The surface to cover on the bacterial toxin RelE3 consists of its N-terminal strand and the helices that follow, where leucines and aromatic rings sit among lysines and glutamines.

Target sequence: MKVQYRQAFLKDLKQLKSSTSYQRIYEVVFITLEAINTLEEIPNIKAMRGYTSRYRIRIGDYRIGIEVNGDIIEVMRVLHRREFYRYFP

The binder is an antibody Fv, starting from: VH: EVQLVQSGAEVKKPGSSVKVSCKASGGTDDFDVTSWVRQAPGQGLEWMGAILPLLGKTNYAQKFQGRVTITADESTSTAYMELSSLRSEDTAVYYCARFNIDRRKGFYWGQGTLVTVSS VL: NFMLTQPHSVSESPGKTVTISCTRSSGKIKSHGVQWYQQRPGSAPTTVIYENSKRQSGVPDRFSGSIDSSSNSASLTISGLKTEDEADYYCQSFGSPLAPLIFGGGTKLTVL

Here is the predicted structure of the unmutated complex.
């Protein structure tokens, strides 16, 4: 799958550099997502209610928001679960 | 537009080290990756390693593990590549190449730095 | 991990069209992206195409990049060939965003 990164996601990720979940988040968005053939290969992924193309991935206390159109995954946000659902979908 | 300017040519003896610099002009992006690539005389392009300074991540080609160190100084927008235990086969032009990790801004090359290793 | 295979040389007359191929041995070439670089003798490489088909700033529109998913290959097409296009051309692709840059062996373009 081709992976693209929103500037908002890159800014979110910069704020998480000191988090204990940082390395796991990094590995998912920069390695795992490119290697998969289907979304079902990703553990802890769920579709966002009311959306056909938006999903969240759970990593510890963090949530990664993505949009999928055909072969393209756009990584849109990564936020703590307390904040994530205010900004994503 | 991003421009990459490298340090000047060097002549080195076997067993010594060389450190090549690569300064970007046109500002810093926190998610720029700098790769180091070399080209021996008459040969193709060979990747040596890369750094993403924001994340503190380096990745080295297995061939150069233990001999190469890639670093960056974000305050000066400068990346460095140091190659130790030089041999005659390390004679090459050393290039830096830079791209944003989101791949939206194109790919840029430095002018190259000739390193000659001779006894 | 993977190899990129290019023809060693191609030639064509001024004003004609040439296509240089780049075949990826494993993993989908379209998904990982392909860059094309031009290198004139004694000079650094310069970017012609990035991300399969996007022209680098300042590159004429007679240069184009394309993907053939069925053969897992990329192509650089140069129309309206000029003598100044005589150079070595390299394709390059990724395994992942921070993984090694893998280069093809290069193609020498001669403009007769």
């Amino acid at each position: 799958m081709k992976v693209q990164y929103r500037q908002a996601f890159l800014k979110d990720l910069k704020q998480l550099k000191s988090s204990t979940s940082y390395q796991r988040i990094y590995e998912v968005v920069f390695i795992t997502l490119e290697a998969i053939n289907t979304l079902e290969e990703i553990p802890n992924i769920k579709a966002m209610r009311g959306y056909t193309s938006r999903y969240r991935i759970r990593i510890g206390d963090y949530r990664i928001g993505i949009e999928v159109n055909g072969d393209i995954i756009e990584v849109m946000r990564v936020l703590h679960r307390r904040e994530f659902y205010r900004y994503f979908p | 537009e991003v421009q990459l300017v490298q340090s000047g040519a060097e002549v080195k003896k076997p067993g010594s080290s060389v450190k090549v610099s690569c300064k970007a002009s046109g500002g810093t992006d926190d998610f720029d990756v700098t790769s180091w690539v070399r080209q021996a005389p008459g040969q193709g392009l060979e990747w040596m390693g890369a750094i993403l300074p924001l994340l503190g991540k380096t990745n080295y080609a297995q061939k150069f593990q233990g001999r190469v160190t890639i670093t960056a100084d974000e305050s000066t927008s400068t990346a460095y590549m140091e190659l130790s235990s030089l041999r005659s086969e390390d004679t090459a032009v050393y290039y830096c190449a830079r791209f944003n990790i989101d791949r939206r801004k194109g790919f840029y090359w430095g002018q190259g730095t000739l390193v000659t290793v001779s006894s | 991990n993977f190899m990129l295979t290019q023809p060693h040389s191609v030639s064509e007359s001024p004003g004609k069209t040439v296509t240089i191929s780049c075949t990826r041995s494993s993993g989908k070439i379209k998904s990982h992206g392909v860059q094309w670089y031009q290198q004139r003798p004694g000079s650094a490489p310069t970017t012609v195409i990035y991300e399969n088909s996007k022209r680098q700033s300042g590159v004429p529109d007679r240069f184009s990049g394309s993907i053939d998913s069925s053969s897992n290959s990329a192509s650089l097409t140069i129309s309206g060939l000029k003598t100044e296009d005589e150079a070595d051309y390299y394709c390059q692709s990724f395994g992942s965003p921070l993984a090694p840059l893998i280069f093809g062996g290069g193609t020498k373009l001669t403009v007769l």

H: and L: mark the binder's heavy and light chains, and unprefixed residues belong to the target. Numbering is sequential along each chain, not by an antibody scheme. All structures and binding effects here are computed, not measured. Each mutant is built on and compared with the template, meaning the best design so far.

H:K57R/H:D102V comes back with predicted affinity sharply up. The starting Fv has no reliable binding mode, whereas here H:Arg57 in CDR-H2 lies against Tyr26 and hydrogen-bonds to it, and H:Val102 in CDR-H3 rests on Gln7. Arginine's flat guanidinium suits an aromatic ring, and valine is easier to bury than aspartate, so either could contribute. This becomes the template.

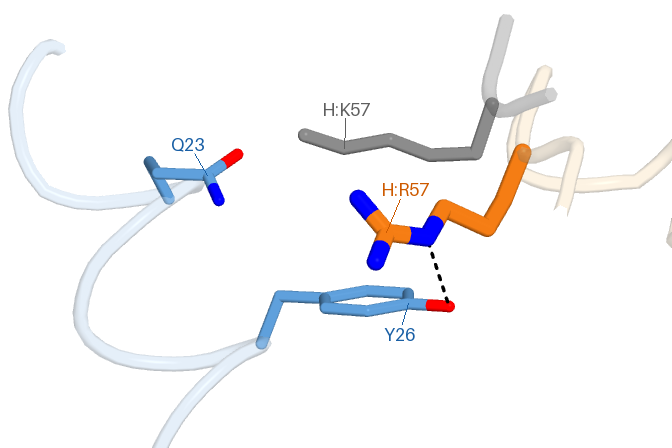
H:K57R near Gln23 and Tyr26, with the old side chain gray, the new one orange and target residues blue. Throughout, dashed lines are the polar contacts of just the one model drawn; the text counts only contacts that most of the models share.

For H:I101Y/L:S31V, predicted affinity is greatly diminished versus the template. Beforehand, H:Ile101 in CDR-H3 sits against Tyr5, while L:Ser31 in CDR-L1 only grazes Met1, Lys2 and Asp71. The mutant cannot be placed with confidence. Tyrosine may be too bulky at H:101, though the light-chain mutation could also matter.

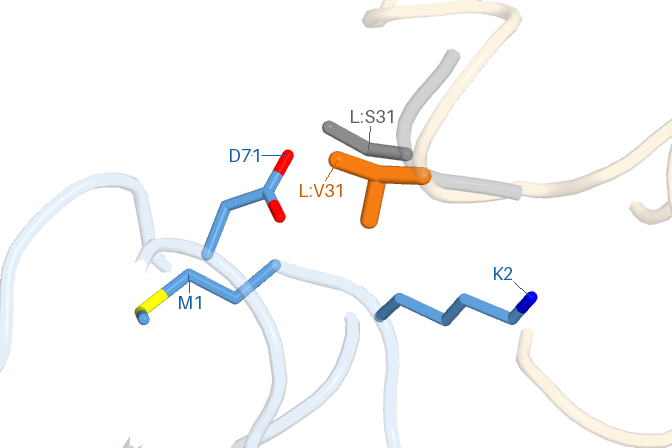
L:S31V laid onto the template's pose, near Met1, Lys2 and Asp71.

As a result of H:L55I/H:I101E, much of the predicted affinity is lost, along with any dependable pose. In the template, H:Leu55 in CDR-H2 nestles among Leu13, Lys14 and Phe30, and its backbone hydrogen-bonds to Tyr22. Isoleucine branches closer to the backbone and may fit there poorly, while glutamate puts a charge where H:Ile101 meets the Tyr5 ring.

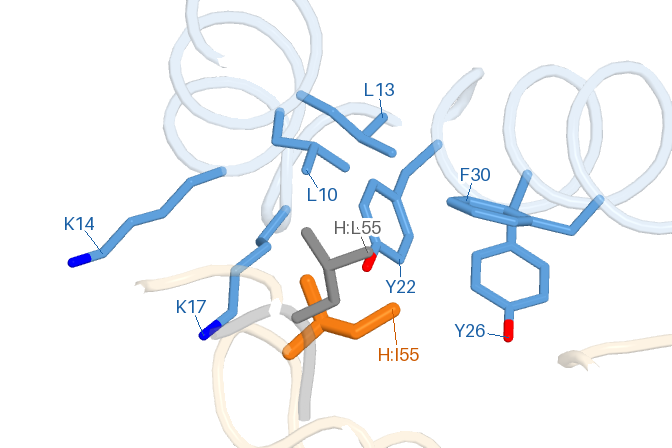
H:L55I laid onto the template's pose, among residues including Leu13, Lys14, Tyr22 and Phe30.

Compared with the template, H:F31M/H:I101T produces far looser predicted binding. H:Phe31 in CDR-H1 normally covers Gln7, Leu10 and Lys11, and H:Ile101 touches Tyr5, but the mutant finds no convincing placement. Trading a rigid ring for a flexible chain while making H:101 more polar plausibly weakens both patches.

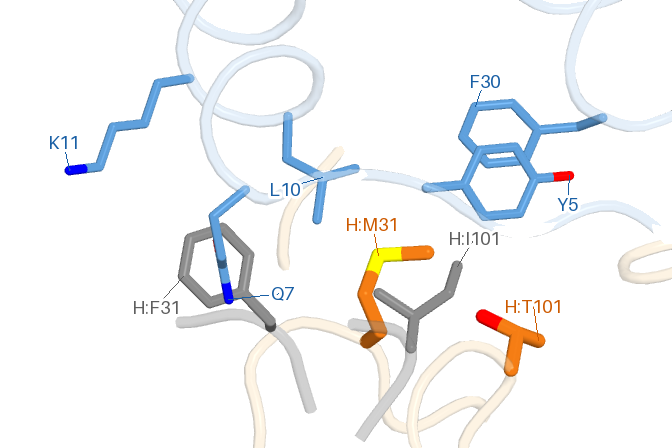
H:F31M/H:I101T with Tyr5, Gln7, Leu10, Lys11 and Phe30.

The model suggests that H:R104Q/L:F94S leaves affinity much higher than before. H:Arg104 in CDR-H3 merely skims the strand, whereas H:Gln104 hydrogen-bonds to Lys2 and the Val3 backbone and lies against Gln4. A neutral amide can both donate and accept, and probably sits more comfortably beside lysine than another positive charge does. H:Ile101 also moves from Tyr5 to Leu10. Position L:94 in CDR-L3 makes no lasting contact either way, though an indirect effect is possible. Both mutations join the template.

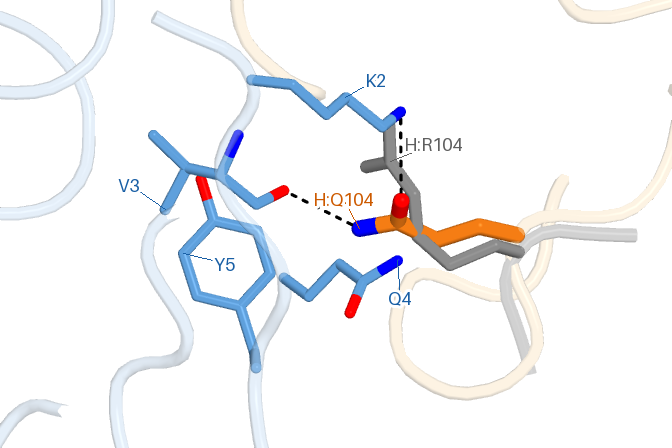
H:R104Q beside Lys2, Val3, Gln4 and Tyr5.

If H:F31W/L:S96W were made, binding is predicted to be severely compromised. H:Phe31 now contacts Gln7 and Leu10, and tryptophan there exchanges Gln7 for Lys11. In CDR-L3, L:Trp96 keeps the serine's contact with Phe30 and adds Tyr26. These contacts don't explain so large a drop, although two bulky indoles may strain the loops.

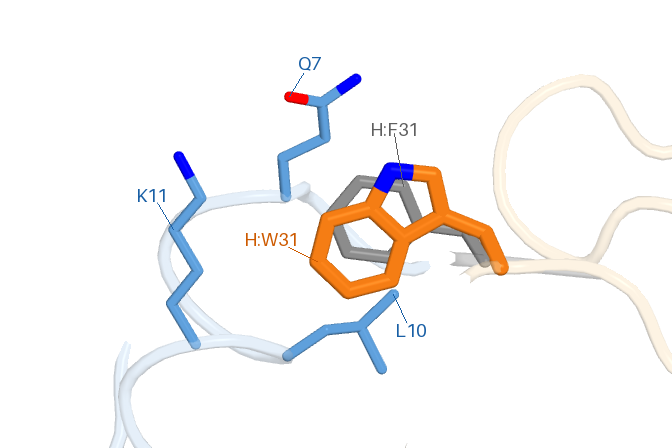
H:F31W with Gln7, Leu10 and Lys11.

H:L52F/L:G95S comes back with predicted affinity up. H:Leu52 in CDR-H2 has no consistent contact, but phenylalanine reaches Leu10, plausibly filling a hydrophobic gap. Position L:95 in CDR-L3 just brushes Glu34 before and after. The neighbours rearrange too: H:Ile101 leaves Leu10 for Tyr5 and Phe30, L:Leu98 gains Tyr26, and L:Pro97 loses Phe30. The credit can't be divided, and the pair is carried forward.

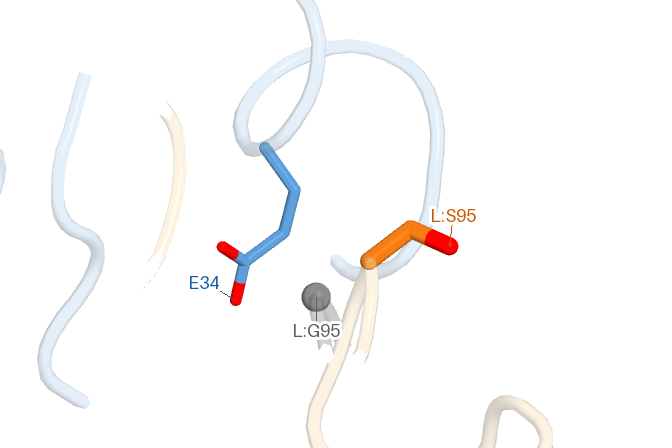
L:G95S next to Glu34.

With H:L55Q/L:S96E, computed affinity is heavily diminished versus the template, and no reliable pose remains. Glutamine brings a polar amide to where H:Leu55 fits against Leu13, Lys14, Tyr26 and Phe30. Meanwhile, L:Ser96 in this template hydrogen-bonds to the Phe30 backbone and touches Glu34, so a glutamate there would face a like charge. Either mismatch could be enough.

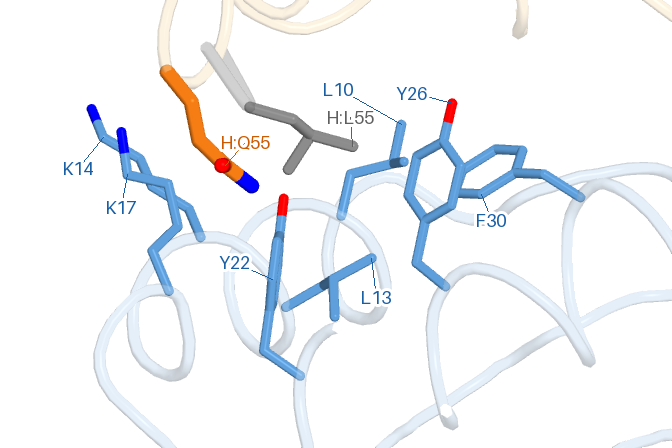
H:L55Q laid onto the template's pose, with surroundings including Leu13, Lys14, Tyr26 and Phe30.

As a result of H:L55W/H:I101L, a great deal of modelled affinity is lost. The pose shifts, and H:Trp55 retains only Phe30 of the leucine's partners. H:Leu101 gives up Tyr5 and Phe30 for glancing contact with Gln7 and Leu10. H:Phe31 loses Gln7 and H:Leu54 loses Leu10 and Lys14, and a new salt bridge from H:Asp30 to Lys17 doesn't compensate. The indole may simply be too large for this spot.

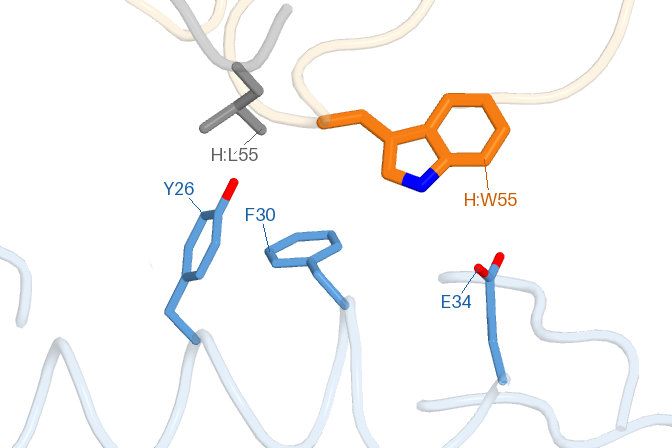
H:L55W near Tyr26, Phe30 and Glu34, with the template laid onto the new pose.

Set against the template, H:L55Y/H:R57K produces much looser computed binding, with no trustworthy placement. By now H:Arg57 lies against both Tyr22 and Tyr26 and hydrogen-bonds to Gln23. Lysine keeps the charge but lacks the flat head, and tyrosine may overfill the neighbouring H:Leu55 site.

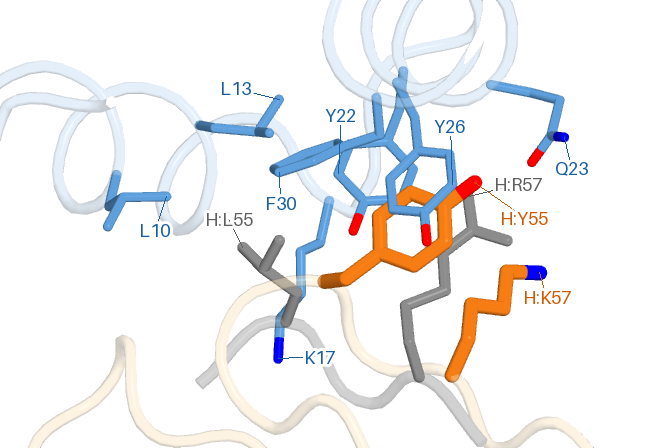
H:L55Y/H:R57K laid onto the template's pose, near residues including Leu13, Tyr22, Gln23 and Tyr26.

The model suggests that H:F31T/H:V102Y leaves affinity far lower than before. H:Thr31 keeps Leu10 but not Gln7, while H:Tyr102 adds a Gln7 hydrogen bond and a Leu10 contact to what valine offers. Elsewhere H:Asp30 pairs with Lys14, the H:Leu54 backbone bonds to Lys17, and H:Leu55 leans on Tyr22. However, H:Leu55 loses Lys14, H:Gln104 its bond to Val3, and L:Leu98 its hold on Tyr26. The new contacts are apparently worth less than those they displace.

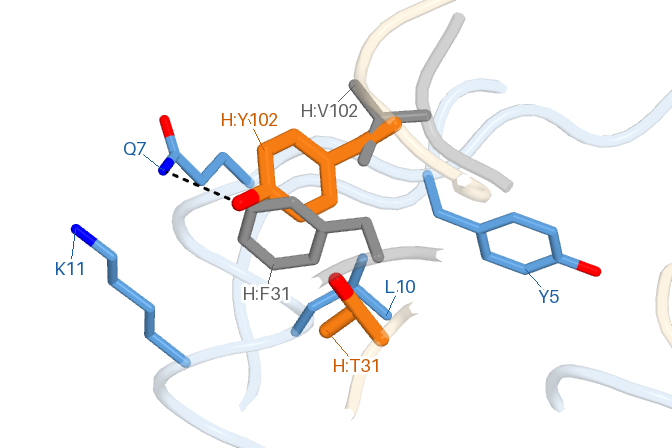
H:F31T/H:V102Y with Tyr5, Gln7, Leu10 and Lys11.

If H:V102Y/L:H32Y were made, binding would be expected to suffer badly. H:Tyr102 keeps valine's Gln7 contact and adds Arg6, while L:Tyr32 in CDR-L1 loses only the histidine's faint touch on Glu34. The contacts offer little explanation. Still, tyrosine at H:102 has now fared poorly with two different partners, which suggests that a small side chain fits better.

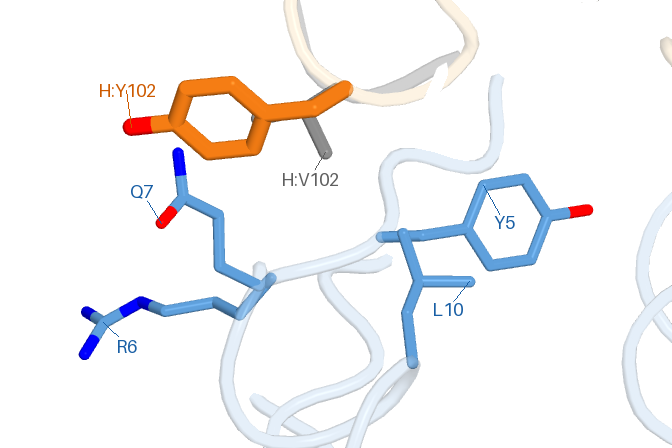
H:V102Y with Tyr5, Arg6, Gln7 and Leu10.

H:R57G/H:Q104L comes back with predicted affinity down. Glycine gives up the arginine's contacts with Tyr22, Gln23 and Tyr26. H:Leu104 rests on Gln4, but its side chain cannot replace glutamine's hydrogen bond to the Val3 backbone. The H:Leu55 backbone bond to Tyr22 and the H:Ile101 contact with Phe30 also disappear. The lost polar contacts probably matter, though the Fv still adopts a pose without H:Arg57.

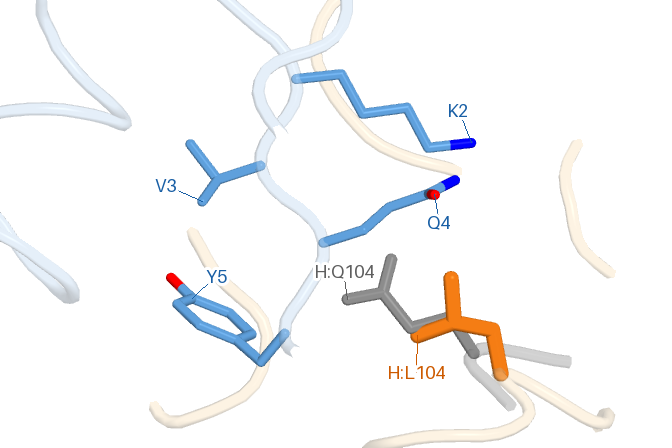
H:Q104L beside Lys2, Val3, Gln4 and Tyr5.

For H:L55H/H:R57K, predicted affinity is steeply diminished versus the template, and the binding mode becomes uncertain. Histidine offers a polar ring to the largely hydrophobic surroundings of H:Leu55, and lysine again replaces the arginine on Tyr22 and Tyr26. Since the earlier H:Tyr55 mutant also carries that lysine, neither ring can be blamed alone.

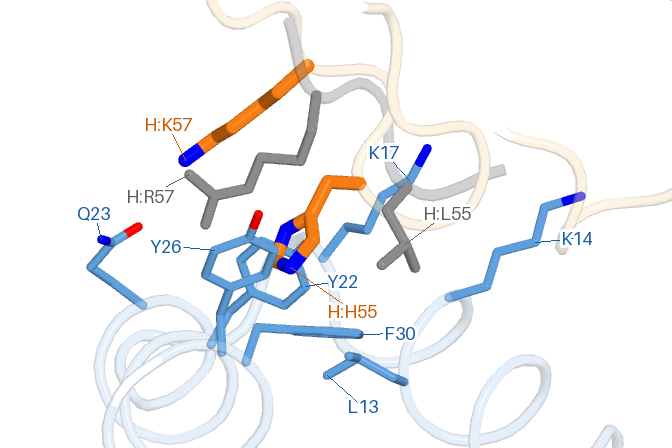
H:L55H/H:R57K laid onto the template's pose, near residues including Tyr22, Gln23, Tyr26 and Phe30.

As a result of H:I101V/H:K105D, predicted affinity is gained. H:Val101 keeps Tyr5 and exchanges Phe30 for Leu10, while L:Pro97 regains Phe30. Position H:105 in CDR-H3 has no persistent contact before or after, but turning it negative may suit a lysine-rich surface at longer range. Either the repacking or the charge could be responsible, and both mutations are kept.

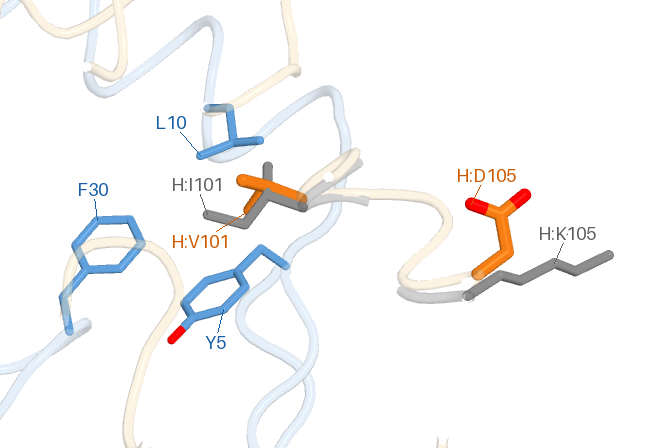
H:I101V/H:K105D with Tyr5, Leu10 and Phe30.

That mutant is the best design overall, with a confidently modelled interface and far better predicted binding than the start. It carries H:L52F/H:K57R/H:I101V/H:D102V/H:R104Q/H:K105D/L:F94S/L:G95S.

Final sequence: VH: EVQLVQSGAEVKKPGSSVKVSCKASGGTDDFDVTSWVRQAPGQGLEWMGAIFPLLGRTNYAQKFQGRVTITADESTSTAYMELSSLRSEDTAVYYCARFNVVRQDGFYWGQGTLVTVSS VL: NFMLTQPHSVSESPGKTVTISCTRSSGKIKSHGVQWYQQRPGSAPTTVIYENSKRQSGVPDRFSGSIDSSSNSASLTISGLKTEDEADYYCQSSSSPLAPLIFGGGTKLTVL

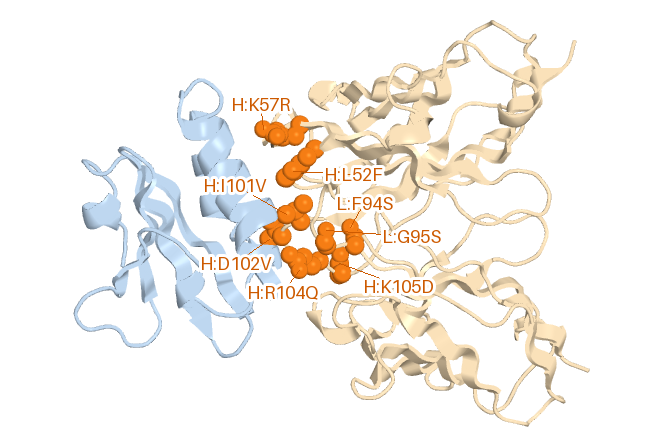
The final complex, with RelE3 pale blue, the Fv pale orange and side chains that differ from the start as orange spheres.

Because the mutations come in pairs, preferences at single positions are inferences. The predictions favor a closely fitted hydrophobic centre supplied mostly by the heavy chain. H:Phe31, H:Phe52, H:Leu54 and H:Val101 gather around Leu10, while H:Leu55 fits among Leu13, Lys14, Tyr26 and Phe30. Compact, branched, nonpolar side chains do best at H:101 against Tyr5 and at H:102 against Gln7.

Around that centre, they favor arginine at H:57 for Tyr22, Gln23 and Tyr26, and a neutral amide at H:104 for Lys2 and the Val3 backbone. The light chain supports these with a salt bridge from L:Glu51 to Lys2, L:Pro97 against Tyr5 and Phe30, and a small serine at L:96 beside Glu34.

The predictions argue against replacing H:Leu55 or H:Phe31, substituting lysine for H:Arg57, making H:101 polar or bulky, and putting tyrosine at H:102 or tryptophan or glutamate at L:96. The one place where an added ring accompanies a predicted gain is H:52, where the original side chain has no steady contact to disturb.